The target was the YceI-like domain-containing protein from Sunxiuqinia.

Target sequence: MKRMKDILRLGTLIAVLFLGIQNLAVAQVSYMLDEAESSAFVRGTSTIHDWEMKVEQLQGSITLAEAGSINSLQKGNFQTNVESLKSDRNLMNKKTYEALKSKKHPQITVQVNSVKEVQGKLVANLVVTIAGQTQKVTDEIELKTLANQALSVQGILDLKMTSYQVEPPVALMGTIKTDDEVKVAYHLIFKQK

Starting binder: MSEEDLEFAFEQLLGAEESGNINEAAYRLIRSVLERALRRGSPYFTRRSIRKMRAFLRRIRSQ

All complexes described here were modeled, so both structures and binding outcomes are predictions rather than measurements.

## Mutant 1

The first replacement was p.Gly15Ser, in the binder's first helix, where glycine only grazed target His49 and Arg89. Computed binding went up, making this the current lead. Serine rested against His49 and hydrogen-bonded to Arg89, suggesting that a small polar side chain suited this gap.

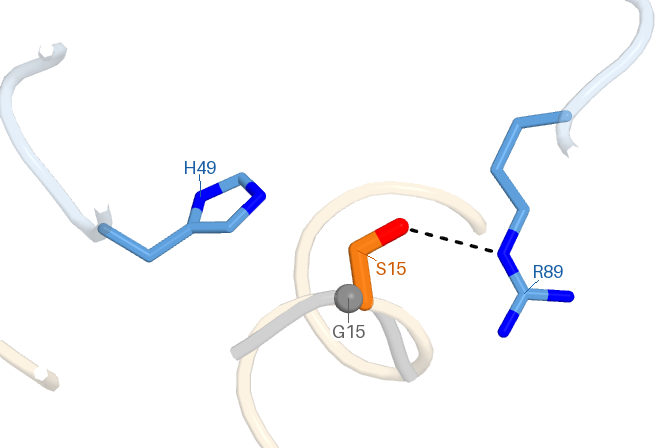
Binder p.Gly15Ser beside target His49 and Arg89, with the old side chain gray, the new one orange and target residues blue. Dashes in these pictures mark polar contacts in a single prediction; a bond that most other predictions lack is treated as absent in the text.

## Mutant 2

Binder Leu14, which lay against target Arg89, underwent p.Leu14Met. Predicted binding was essentially unchanged, and the current lead stayed. Methionine leaned on the same arginine, apparently an even trade of nonpolar side chains.

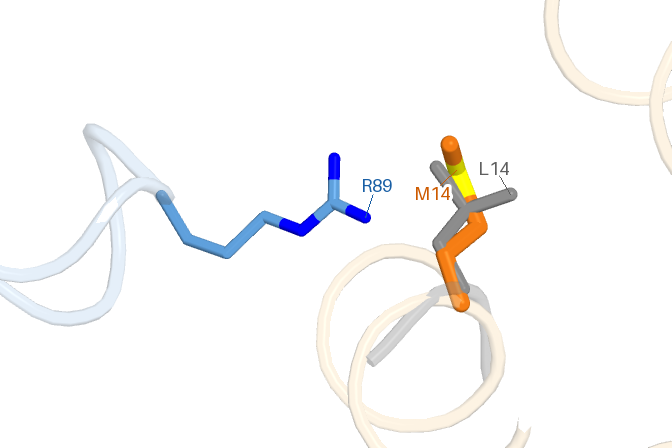
Binder p.Leu14Met next to target Arg89.

## Mutant 3

The replacement p.Glu4Ser removed a first-helix glutamate that formed a salt bridge with target Lys94 but also sat near the like-charged Glu98. Computed binding went down. No reliable binding arrangement emerged; the salt bridge may have been worth more than relief from the repulsion.

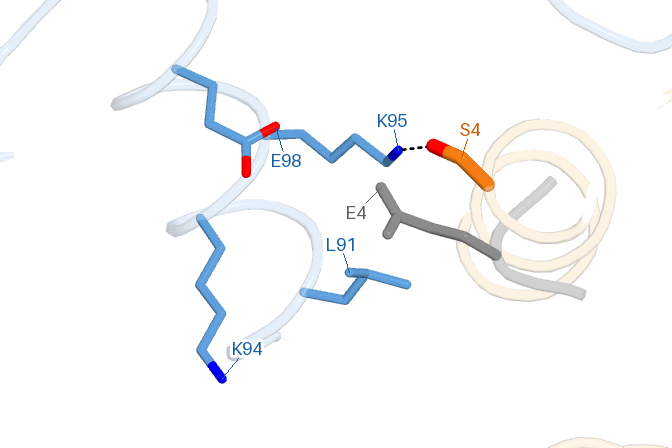
Binder p.Glu4Ser with target Leu91, Lys94, Lys95 and Glu98.

## Mutant 4

Here p.Glu4Lys reversed that same charge, while p.Ile22Val shortened a binder loop residue that brushed target Ile48. The pair was predicted to diminish binding sharply. The model could not place the binder with confidence. Repulsion from target Lys94 and Lys95 would fit the preceding result, though the valine may have contributed.

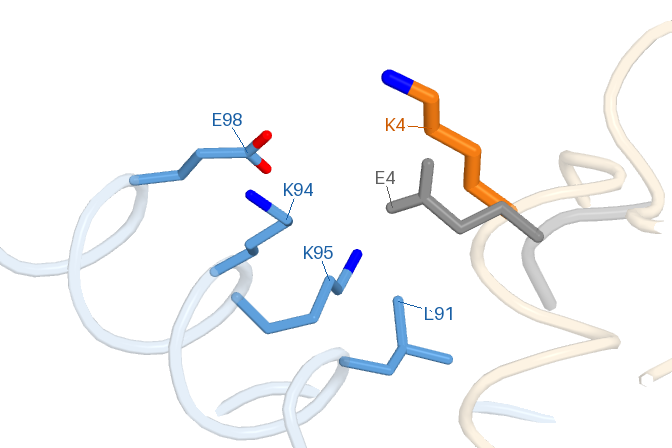
Binder p.Glu4Lys with target Leu91, Lys94, Lys95 and Glu98.

## Mutant 5

This mutant combined p.Phe8Gly and p.Leu14His. Binder Phe8 nestled among target Leu91, Met92, Lys95, Ala171 and Ile176, and Leu14 lay against Arg89. Computed binding went down steeply, leaving no dependable model of the complex. Glycine probably emptied a hydrophobic site and loosened the helix, but the histidine's share could not be separated.

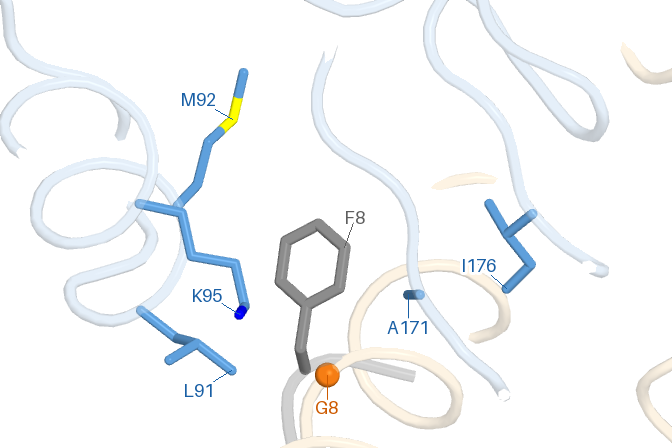
Binder p.Phe8Gly amid target Leu91, Met92, Lys95, Ala171 and Ile176.

## Mutant 6

Next came p.Glu7Arg with p.Glu11Ser. Binder Glu7 scarcely reached target Leu91, whereas Glu11 touched Arg89 and Leu91 and hydrogen-bonded to the backbone of Asn90, Leu91 and Met92. Together they were predicted to diminish binding. The binder's position became uncertain. Serine was plausibly too short to reach that backbone, and arginine added positive charge near an already basic surface.

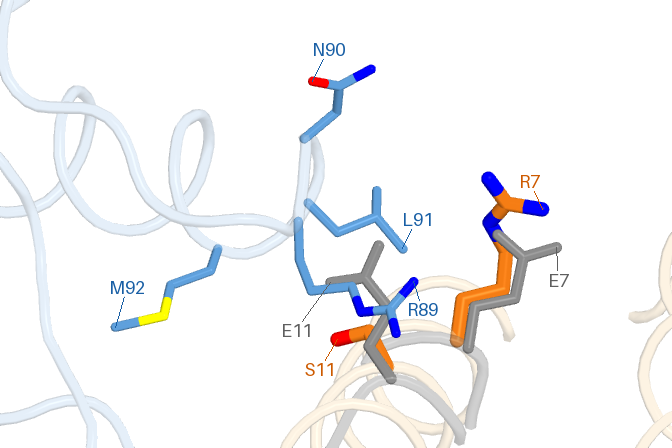
Binder p.Glu11Ser and p.Glu7Arg near target Arg89, Asn90, Leu91 and Met92.

## Mutant 7

The replacement p.Asp5Glu lengthened a binder residue at the fringe of target Lys95, Ala171 and Leu172, and p.Ala26Leu enlarged a second-helix residue set against target Thr47 and Ile48. Computed binding went far down, with no trustworthy placement. Leucine may have crowded the target loop, although neither replacement was tried alone.

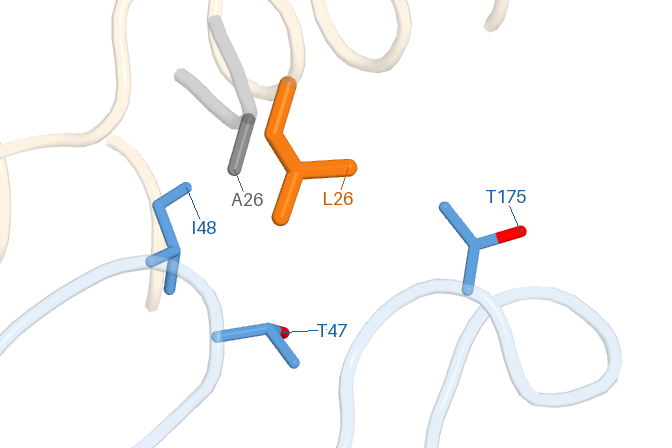
Binder p.Ala26Leu facing target Thr47, Ile48 and Thr175.

## Mutant 8

In this mutant, p.Glu7Ile altered the binder residue skimming target Leu91, and p.Ser15Asn replaced the serine between target His49 and Arg89. The combination was predicted to diminish binding. Without a settled model, the cause remained open; asparagine might have fitted poorly in the serine's space.

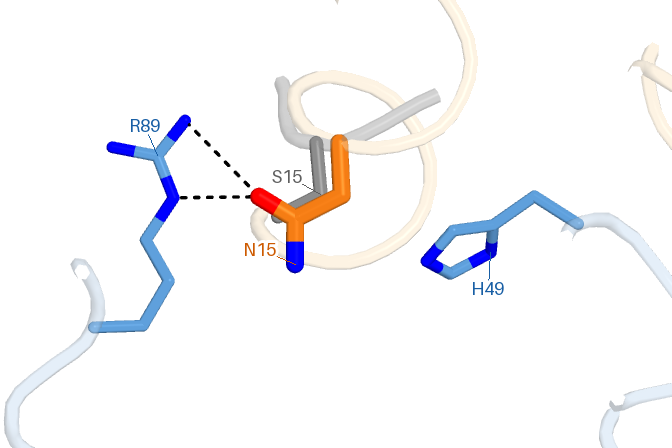
Binder p.Ser15Asn beside target His49 and Arg89.

## Mutant 9

Two first-helix positions changed through p.Leu14Glu and p.Ser19Gln, where leucine had touched target Arg89 and serine target His49. Computed binding went up, and the mutant became the current lead. Glu14 formed a salt bridge with Arg89. Gln19 lay against target Asp50 and hydrogen-bonded to its backbone, while binder Asn21 let go of that residue. Charge pairing probably suited the arginine better than nonpolar contact, but either replacement could have supplied the gain.

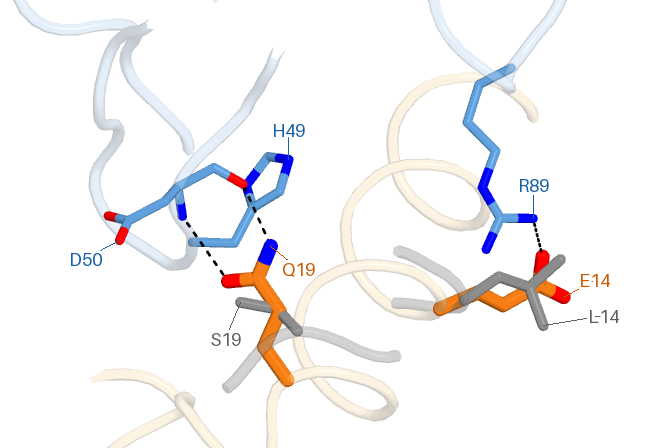
Binder p.Ser19Gln and p.Leu14Glu with target His49, Asp50 and Arg89.

## Mutant 10

The replacement p.Ile30Ala trimmed a second-helix residue that contacted target Leu172. It was predicted to boost binding and joined the current lead. Alanine touched target Ile176 instead, binder Ala26 met target Thr47, and binder Asp5 gained a salt bridge with target Lys95. The smaller side chain may have let the helices settle more comfortably.

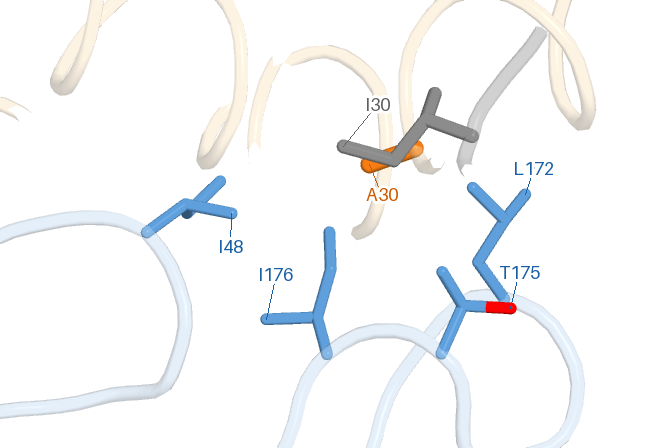
Binder p.Ile30Ala among target Ile48, Leu172, Thr175 and Ile176.

## Mutant 11

Binder Glu11, still touching target Arg89 and Leu91 and hydrogen-bonded to the backbone of Leu91 and Met92, underwent p.Glu11Ala alone. Computed binding went down markedly. Alanine touched Leu91 and Met92 but lost the hydrogen bonds, and the salt bridges of binder Glu4 and Asp5 disappeared too. The carboxylate had likely anchored the binder by capping the exposed backbone amides at the start of a target helix.

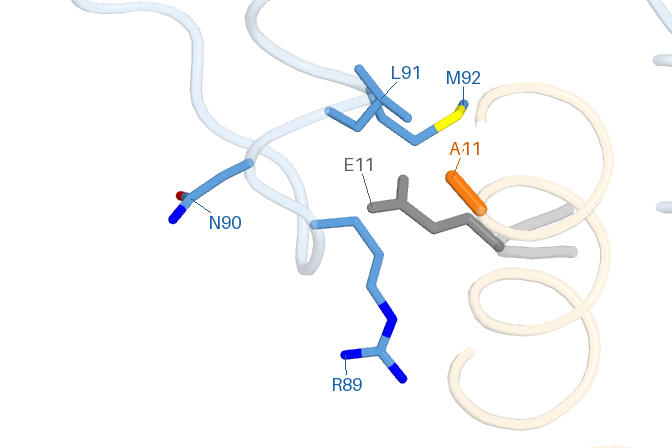
Binder p.Glu11Ala near target Arg89, Asn90, Leu91 and Met92.

## Mutant 12

Aromatic rings entered the first helix through p.Gln12Tyr and p.Ser15Trp. Binder Gln12 had hydrogen-bonded to target His49, and Ser15 to target Arg89. The prediction was for greatly diminished binding. Tyrosine hydrogen-bonded to target Ser46 and reached Ile48, His49, Met92 and Ile176, while tryptophan spread across His49, Trp51, Ser87, Arg89 and Met92. However, both original hydrogen bonds vanished, as did binder Glu4's salt bridge, suggesting that the bulk displaced the helix.

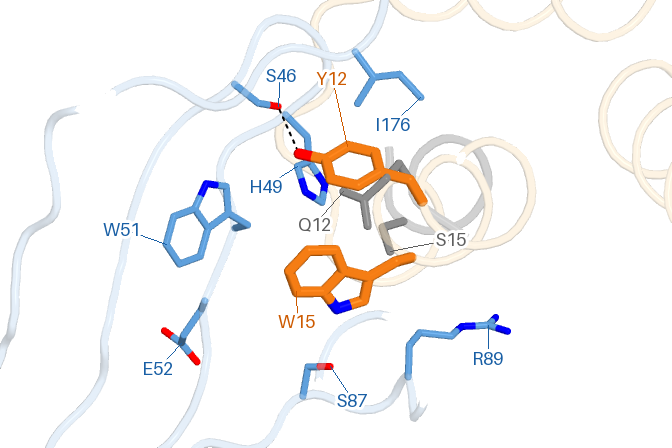
Binder p.Gln12Tyr and p.Ser15Trp with target Ser46, His49, Trp51, Arg89 and Ile176.

## Mutant 13

This mutant paired p.Ala9Gly, at a first-helix residue resting on target Leu172, with p.Asn21Lys, at a loop residue lacking any lasting target contact. Computed binding went up, and both entered the current lead. Glycine only grazed target Ala171, Leu172 and Ile176, and lysine barely reached Ile48, so their own contacts explained little. Binder Asp5 regained a hydrogen bond to Leu172's backbone, perhaps through a closer approach, although it lost its salt bridge and binder Ser15 released target Arg89.

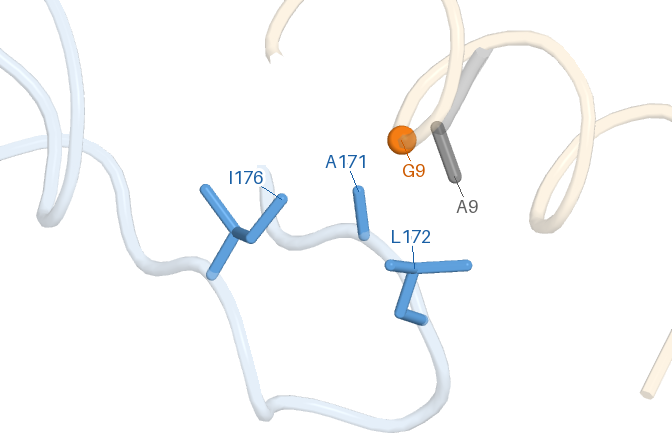
Binder p.Ala9Gly facing target Ala171, Leu172 and Ile176.

## Mutant 14

The replacement p.Ala16Met enlarged a first-helix residue in light contact with target Ile48 and His49. It was predicted to diminish binding severely. Methionine pressed against both, but binder Gln12 lost its hydrogen bond to target Ser46, and binder Gln12 and Leu13 both left Ile48. The longer side chain probably wedged its neighbors away from the loop.

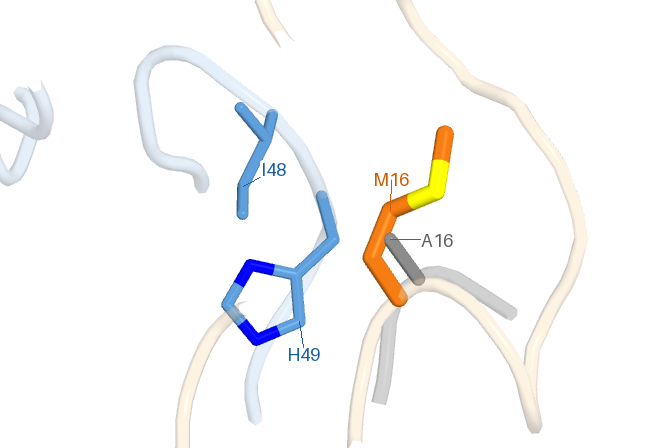
Binder p.Ala16Met against target Ile48 and His49.

## Mutant 15

Here p.Gln19Ser accompanied p.Ile22His. Binder Gln19 by now only brushed target Asp50, while Ile22 lay along target Thr45, Thr47, Ile48 and His49, sharing a backbone hydrogen bond with Ile48. Computed binding held about level, so the current lead was kept. Serine made no persistent contact and histidine only skimmed Ile48 and His49. Binder Asn23 took over the backbone bond, which may have compensated.

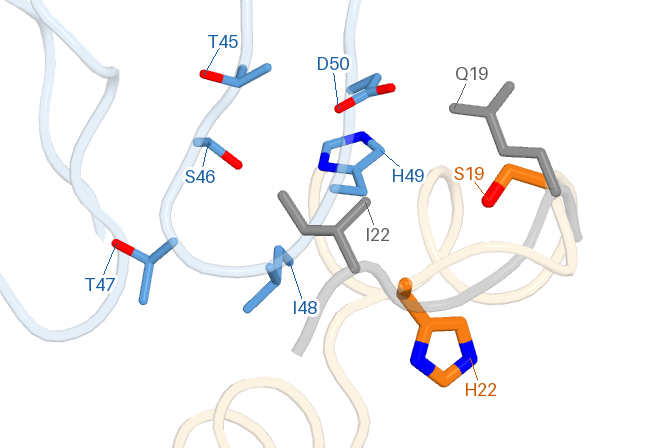
Binder p.Ile22His and p.Gln19Ser along the target stretch from Thr45 to Asp50.

## The resulting design

The best design was mutant 13, carrying p.Ala9Gly, p.Leu14Glu, p.Gly15Ser, p.Ser19Gln, p.Asn21Lys and p.Ile30Ala. Its complex was modeled with confidence, and its computed binding was far above that of the starting binder.

Final binder: MSEEDLEFGFEQLESAEEQGKINEAAYRLARSVLERALRRGSPYFTRRSIRKMRAFLRRIRSQ

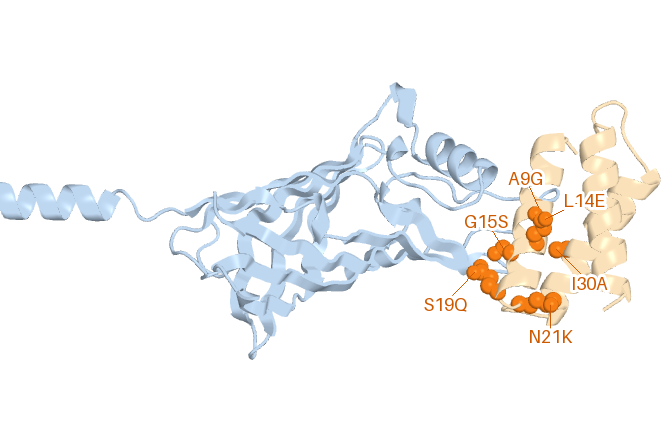
The whole final complex, with the target pale blue, the binder pale orange and side chains that differ from the start as orange spheres.

## What the target wants

The predictions favored an acidic first helix facing the target's basic residues. The clearest requirements, each tested alone, were binder Glu11 against the backbone of target Leu91 and Met92, and binder Glu4 beside target Lys94 and Lys95. Binder Glu14 and Glu18 also paired with target Arg89. Binder Phe8 supplied the hydrophobic center, among target Leu91, Met92 and Pro169 to Ala171, and binder Gln12 hydrogen-bonded to target Ser46 and His49. Both appeared worth keeping, though each was replaced only alongside another residue.

Near the target's Thr47 to His49 and Ala171 to Ile176 loops, the models preferred small binder side chains: serine at 15, alanine at 16 and 30 and, less certainly, glycine at 9 and alanine at 26. Binder positions 19 and 22 seemed more tolerant. The predictions argued against removing the anchoring carboxylates or adding bulk at positions 12, 15 and 16, where broader contact came with weaker computed binding.